Student: The target is a bacterial pyridoxamine 5'-phosphate oxidase N-terminal domain-containing protein.

Target sequence: MSETVKKCLETEGKTSMLATSDKSGKVNVAMFGSLMLVDDSSVLVMLGDNRSFSNLKENPQAACIITLPGKGGMATQGCRLYMKVRTIQEEGEKFKEVKEKIRAKIGGGADMLMHLVMFDIVEARPILDLGQGI

Starting minibinder sequence: GRKLVFKETHYYEVESEEEVKQAIIEVANFAISFANEADKPLPVKITYKLDGNRLDVTLKLYDP

A model of the two together, with the target as the first chain:
Amino acid sequence: MSETVKKCLETEGKTSMLATSDKSGKVNVAMFGSLMLVDDSSVLVMLGDNRSFSNLKENPQAACIITLPGKGGMATQGCRLYMKVRTIQEEGEKFKEVKEKIRAKIGGGADMLMHLVMFDIVEARPILDLGQGI
Amino acid sequence: GRKLVFKETHYYEVESEEEVKQAIIEVANFAISFANEADKPLPVKITYKLDGNRLDVTLKLYDP
């Protein structure tokens, strides 16, 4: 995993949006605040019962754009991740641990979170790809 | 009744019946490892769903 991707995942105040589609390719985009690094090749996200999750049950492919606070427009820092579902935990110690961490930040809204999704990172790209790599 | 204490679905892309069997065995081995770490027997349910090349294997563990 590159230092840029690691920075994107570990930066406080990042903004993350998740793109998914159903089996026919109908797309959905939603903002998520719970994207977490697991290791050099995988990330976690906690989802409720929403269209993003429904799509992932039909199509395990996802993409994520992460933007960092600071300069905007053409100078926006961040990355894009192309990902694939590896596991979904809906009960267990890790599920409870992550849910309670989120509850500590947002309170009762965490009750809507029901699926701890682990994604494998398939590819990473810069926000603006000018051939510089990531 | 039995209380659900672990539920996890594992996603695989499979190209053969042998790969399906290996995926189910892998999840079963995970369940055995989990039971060996526990102080007591944990009832286990493993189910799977195959749709084309996509295999979803679901593991459930219960507290007796």

Tutor: All structures and outcomes here are computed predictions, not experimental measurements.

Student: The first design changes the binder's Ile24 to Val, at a helix position with no steady target contact. Does this favour or disfavour binding?

Tutor: It is predicted to do neither, so the starting design remains the baseline. Valine also makes no lasting contact, and the helix seems to tolerate the smaller branched side chain.

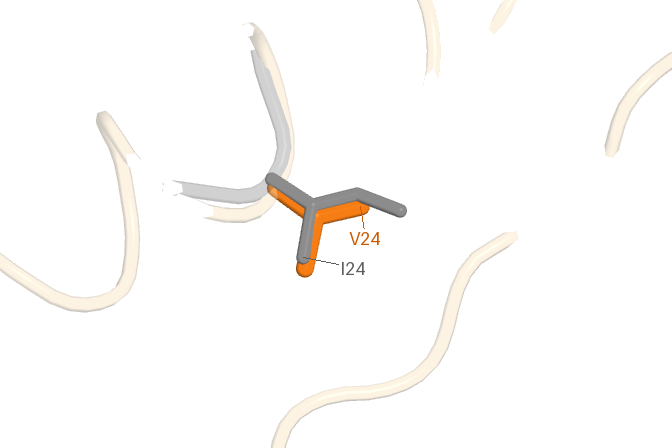
Ile24 to Val, with the old side chain gray and the new one orange; target residues, blue in close-ups, are too distant to appear here. Here and below, any dashes link polar atoms that lie close in one sampled model; a bond that most other predictions lack is treated as absent in the text.

Student: The binder's His10, in its first strand, rests against target Thr87. Is the His10 to Tyr variant predicted to bind more strongly?

Tutor: No, it is predicted to bind far more weakly, and the baseline stays. The variant cannot be placed confidently on the target. The larger ring may fit poorly in this design, but there are no reliable contacts to confirm that.

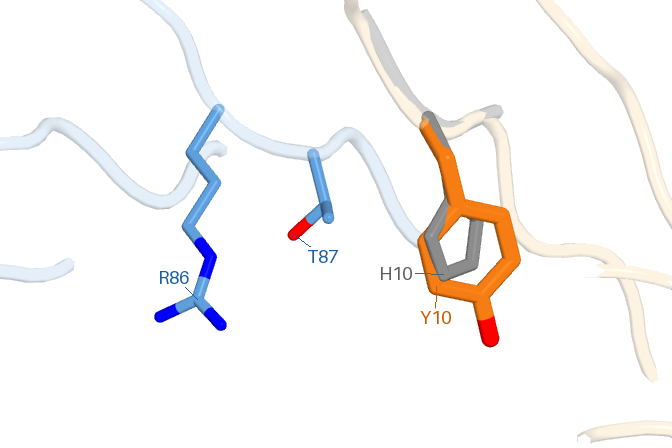
His10 to Tyr, laid onto the earlier design's pose beside target Arg86 and Thr87.

Student: Can Leu4 to Arg be regarded as beneficial? That binder leucine lies against target Glu91.

Tutor: No, it is predicted to be inconsequential and is not kept. Arginine preserves the contact and adds a salt bridge to Glu91, which binder Lys7 now also leans on. An exposed charge pair may gain little over its interactions with water.

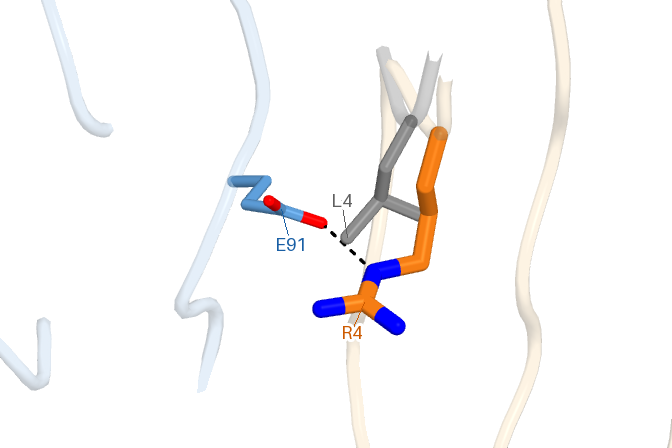
Leu4 to Arg, with target Glu91.

Student: Binder Lys7 forms backbone hydrogen bonds with target Glu90 and Glu91, plus packing and a salt bridge with Glu90. Binder Glu8 touches target Thr87 and Gln89, hydrogen bonding to the latter. With Lys7 to Pro and Glu8 to Ala, is binding stronger or weaker?

Tutor: Much weaker in the prediction, so both are dropped. No dependable bound arrangement emerges. Proline lacks the amide hydrogen used in strand pairing, and alanine cannot make a side-chain hydrogen bond. Either loss could matter.

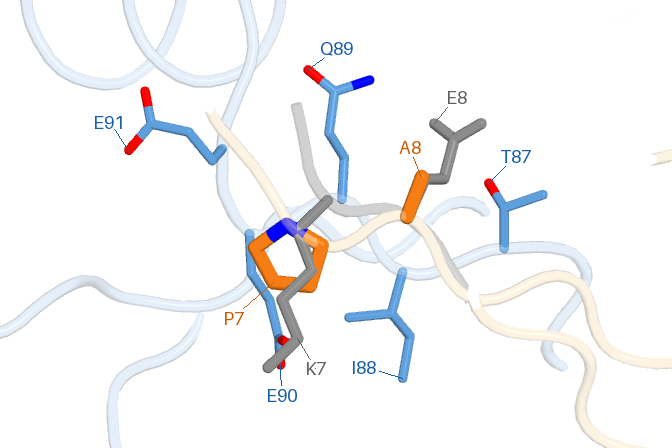
Lys7 to Pro and Glu8 to Ala, overlaid on the earlier pose along target Thr87 through Glu91.

Student: Binder Tyr11 sits against target Val85, Arg86 and Ile88 and pairs its backbone with Arg86. Binder Asp56, in the third strand, has no stable contact. Is binding preserved, improved or reduced following Tyr11 to Phe and Asp56 to Gln?

Tutor: Predicted binding is improved, and this becomes the baseline. Phe11 keeps those contacts and adds target Pro60, while Gln56 hydrogen bonds to the backbone of target Lys57. Binder Arg54 gives up its own bond to that backbone and settles against Pro60. Removing the hydroxyl may suit this largely nonpolar patch, and glutamine offers a donor that aspartate lacks, but the two effects are not separated.

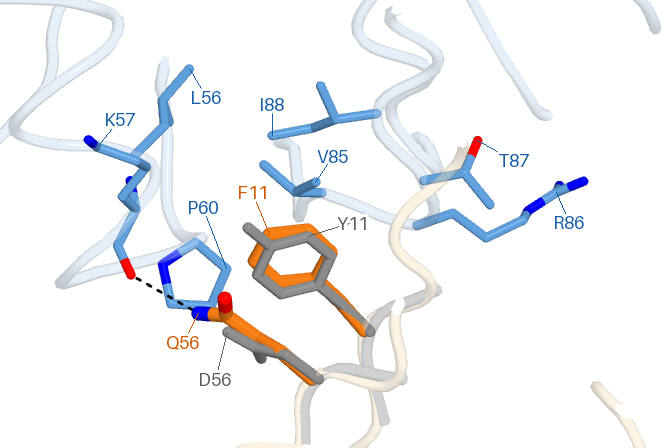
Tyr11 to Phe and Asp56 to Gln, with target residues including Lys57, Pro60, Val85 and Ile88.

Student: Binder Arg54 now touches target Pro60 and bonds to the backbone of target Glu58, while binder His10 still meets target Thr87. Do His10 to Tyr and Arg54 to Tyr together favour or disfavour binding?

Tutor: They do neither in the model, so the baseline holds. Tyr10 contacts Thr87, and Tyr54 contacts Pro60 without the hydrogen bond. Tyrosine at position 10 is therefore tolerated in this setting. Tyr54 or the two substitutions already adopted might compensate for it.

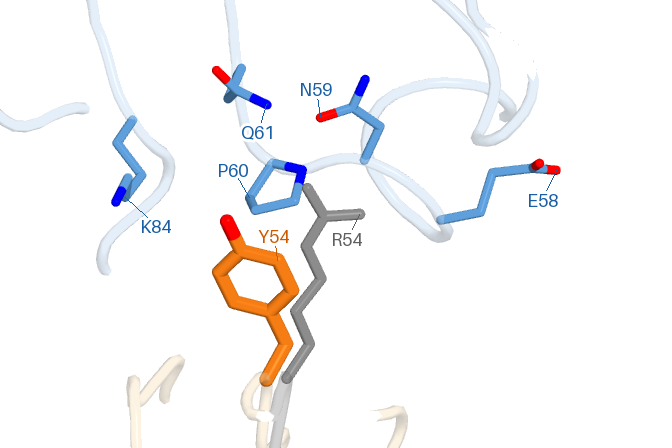
Arg54 to Tyr, with target Glu58 through Gln61 and Lys84.

Student: Is Arg54 to Leu alone, replacing that same arginine beside target Glu58 and Pro60, predicted to give stronger binding?

Tutor: Yes, the variant is predicted to bind more strongly, and Leu54 joins the baseline. It loses the hydrogen bond but nestles against both Glu58 and Pro60. A compact nonpolar side chain probably suits the proline ring better than a long, flexible, charged one.

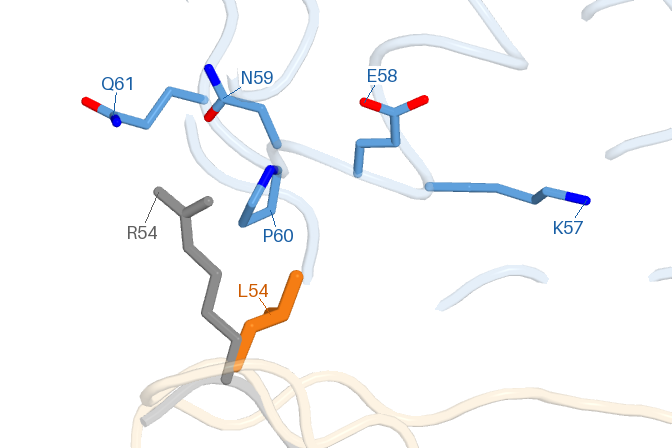
Arg54 to Leu, with target Lys57 through Gln61.

Student: Binder Val5 only grazes target Glu91 and Gly92. Can Val5 to Ser be regarded as beneficial?

Tutor: No, its computed effect is negligible, and valine stays. Serine brushes the same residues, probably too lightly for its polarity to matter.

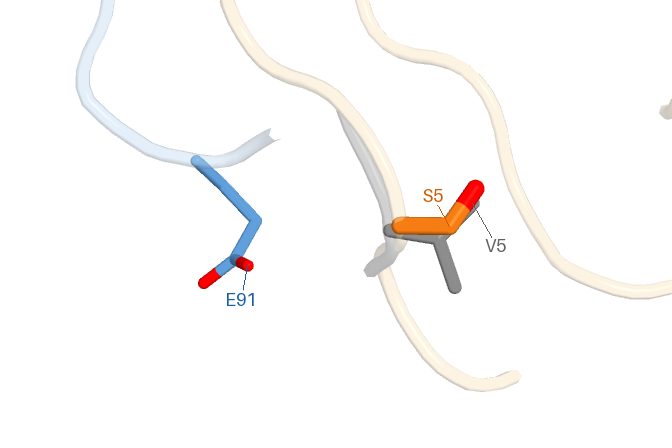
Val5 to Ser, with target Glu91.

Student: Binder Thr9 pairs with target Ile88, backbone to backbone. Which word fits binding after Thr9 to Leu: stronger or weaker?

Tutor: Neither; predicted binding is about equal, so threonine remains. Leucine keeps the pairing, while binder Phe6 gains contact with target Gln89 and binder Phe11 with target Lys57. Those additions bring no clear benefit, and the backbone seems to be what counts at position 9.

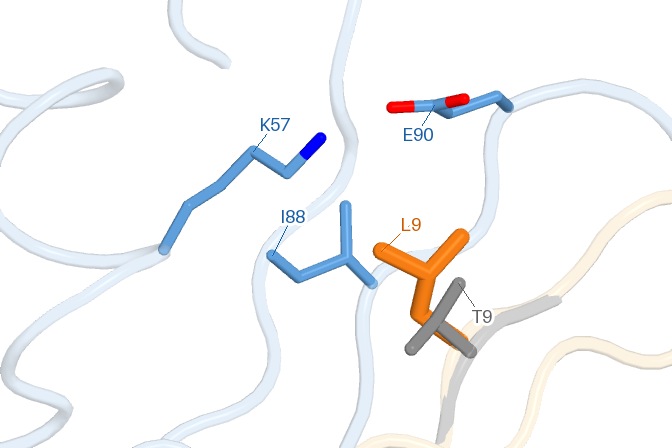
Thr9 to Leu, with target Lys57, Ile88 and Glu90.

Student: Is binding preserved, improved or reduced following His10 to Asp, at the binder's contact with target Thr87?

Tutor: Greatly reduced, according to the prediction, and histidine stays. The model finds no convincing placement for this variant. A short, charged side chain may be a poor replacement for a ring against Thr87, and aspartate is generally unfavourable in strands.

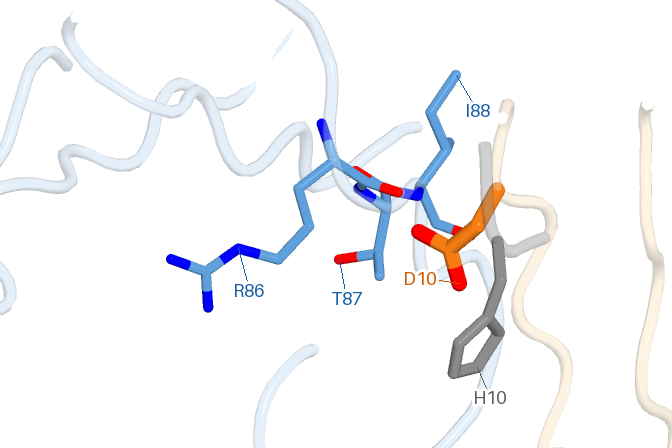
His10 to Asp, superimposed on the earlier pose near target Arg86, Thr87 and Ile88.

Student: Glu37, in the binder's helix, makes no persistent target contact. Does Glu37 to Lys favour or disfavour binding?

Tutor: It favours predicted binding and enters the baseline. Lysine makes no persistent contact either, so the contacts do not explain the gain. Reversing the charge might affect longer-range electrostatics or the helix itself.

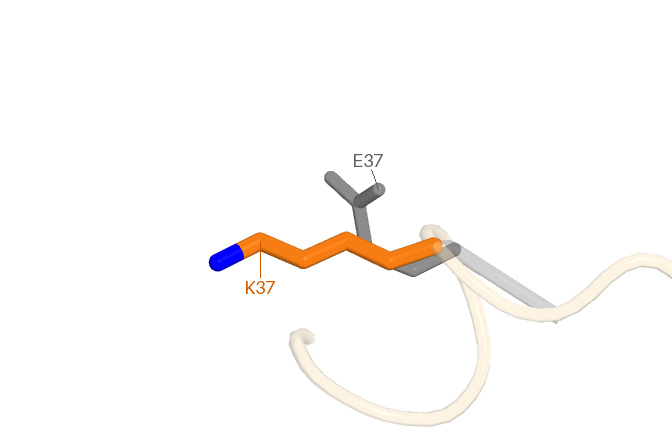
Glu37 to Lys, with no target residue near enough to draw.

Student: Neither Leu42, in a binder loop, nor Lys60, in its third strand, steadily touches the target. Is the design with Leu42 to Phe and Lys60 to Glu predicted to bind more strongly?

Tutor: No, it appears comparable, and neither substitution is carried forward. Both new residues also stay out of the interface.

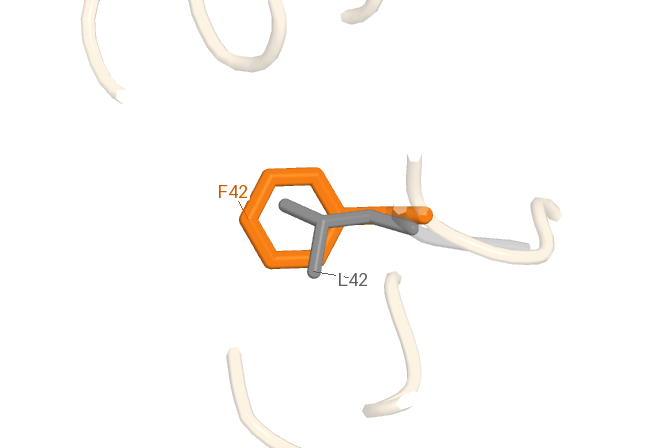
Leu42 to Phe, with no target residue in drawing range.

Student: Can His10 to Phe together with Gln22 to Glu be regarded as beneficial? The histidine meets target Thr87, while the glutamine, in the binder's helix, has no regular target partner.

Tutor: No, the pair is predicted to be highly detrimental and is discarded. Phe10 still touches Thr87, binder Glu8 gains a hydrogen bond to it, and Glu22 remains uninvolved. These contacts do not account for the loss, and this design alone cannot assign it to either substitution.

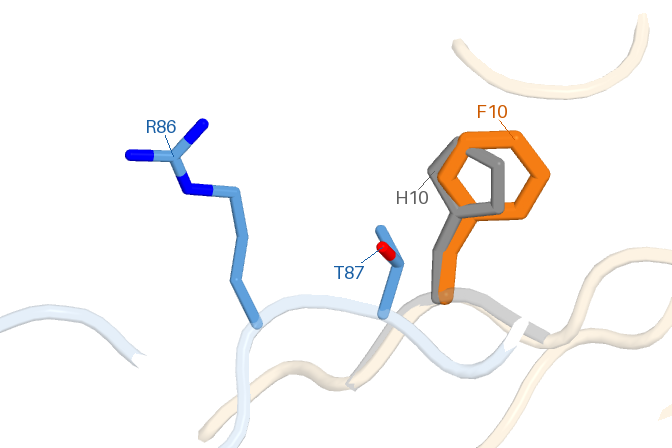
His10 to Phe, with target Arg86 and Thr87.

Student: Binder Gln56 hydrogen bonds to the backbone of target Lys57. Is binding stronger or weaker with Gln56 to Ile?

Tutor: Weaker, as modelled, so glutamine is retained. Isoleucine hardly reaches Lys57, although binder Phe11 now contacts that residue. The likely cost is the hydrogen bond, which a hydrocarbon side chain cannot make.

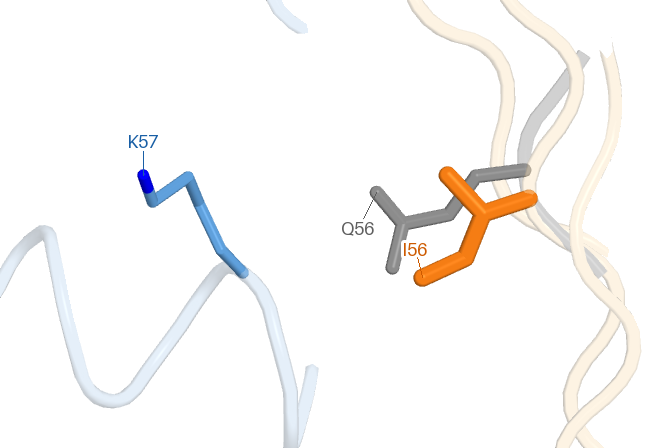
Gln56 to Ile, with target Lys57.

Student: Take the binder's His10 to Phe by itself, again beside target Thr87. Is binding preserved, improved or reduced?

Tutor: Predicted binding is sharply reduced, leaving the baseline unchanged. This substitution is thus enough to cause a large loss without Gln22 to Glu. Again Phe10 lies against Thr87 and binder Glu8 bonds to it, so the contacts offer no explanation. Histidine's small polar ring may suit the site, though tyrosine's mixed results suggest that context matters.

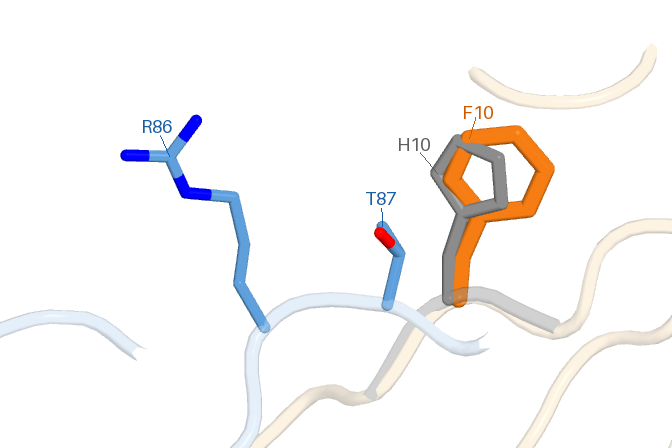
His10 to Phe, beside target Arg86 and Thr87.

Student: Lys21, in the binder's helix, has no sustained target contact. Is the Lys21 to Arg variant predicted to bind more strongly?

Tutor: No, it appears comparable, and lysine stays. Arginine keeps the positive charge and likewise does not engage the target, which probably explains the similarity.

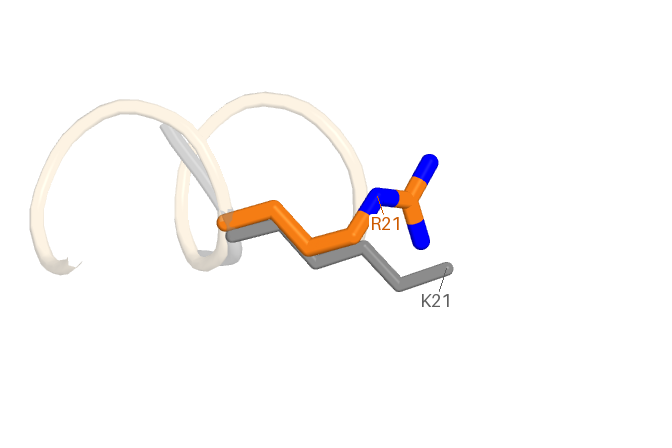
Lys21 to Arg, with no target residue close enough to show.

Student: Tyr48, in the binder's second strand, also lacks a steady target contact. Can Tyr48 to Lys be regarded as beneficial?

Tutor: No, it is predicted to be detrimental, so tyrosine remains. Lysine gains no target contact, leaving no direct explanation at the interface. The aromatic ring may help support the binder's own fold.

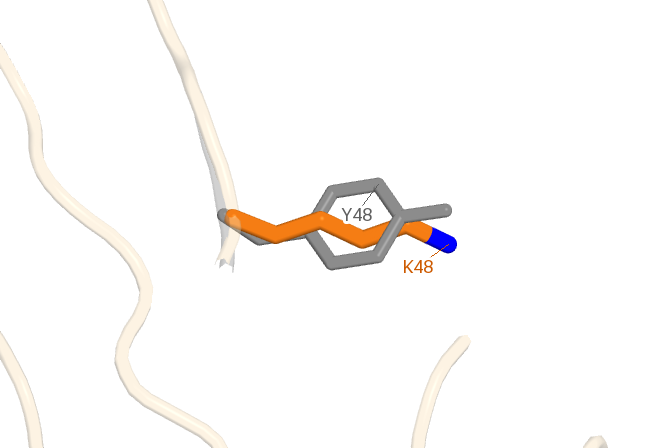
Tyr48 to Lys, with the target too distant to draw.

Student: Binder Phe11 lies against target Pro60, Val85, Arg86 and Ile88, with a backbone hydrogen bond to Arg86. Is binding stronger or weaker after Phe11 to Leu?

Tutor: Weaker in the prediction, and phenylalanine is kept. Leucine retains the backbone bond and touches Val85 and Ile88, but loses the packing against Pro60 and Arg86. Binder Glu13 gains packing with target Lys84. The smaller leucine seems unable to span the patch that the ring covers.

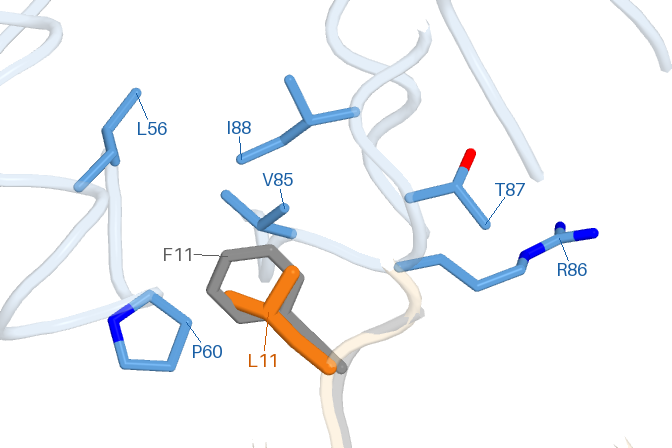
Phe11 to Leu, with target residues including Pro60, Val85, Arg86 and Ile88.

Student: Which design is best overall?

Tutor: The one carrying Tyr11 to Phe, Glu37 to Lys, Arg54 to Leu and Asp56 to Gln. It is predicted to bind far better than the starting design, and its interface is modelled with confidence.

Its sequence is: GRKLVFKETHFYEVESEEEVKQAIIEVANFAISFANKADKPLPVKITYKLDGNLLQVTLKLYDP

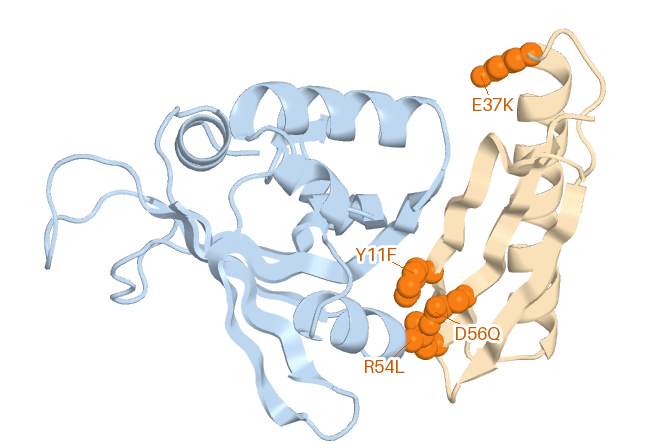
The whole final complex, with the target pale blue, the binder pale orange and side chains that differ from the start as orange spheres.

Student: What does this target want from a binder?

Tutor: The predictions favour a strand that pairs with the target's backbone, through binder positions 7, 9 and 11 opposite target Glu90 and Glu91, Ile88 and Arg86. Along it, binder Lys7 and Glu13 form salt bridges with target Glu90 and Lys84, and binder Glu8 bonds to target Gln89. Binder Asp51 also pairs with target Lys23, though none of these side chains is tested alone.

The clearest preferences in the binder are histidine at 10 against target Thr87, phenylalanine at 11 across target Pro60, Val85 and Ile88, a compact nonpolar leucine at 54 beside Pro60, and a hydrogen-bonding glutamine at 56 reaching the backbone of target Lys57. Away from the interface, the predictions favour lysine at 37 and keeping tyrosine at 48.

They disfavour aspartate or phenylalanine at 10, with tyrosine there a risk, as well as leucine at 11, isoleucine at 56, and proline at 7 combined with alanine at 8.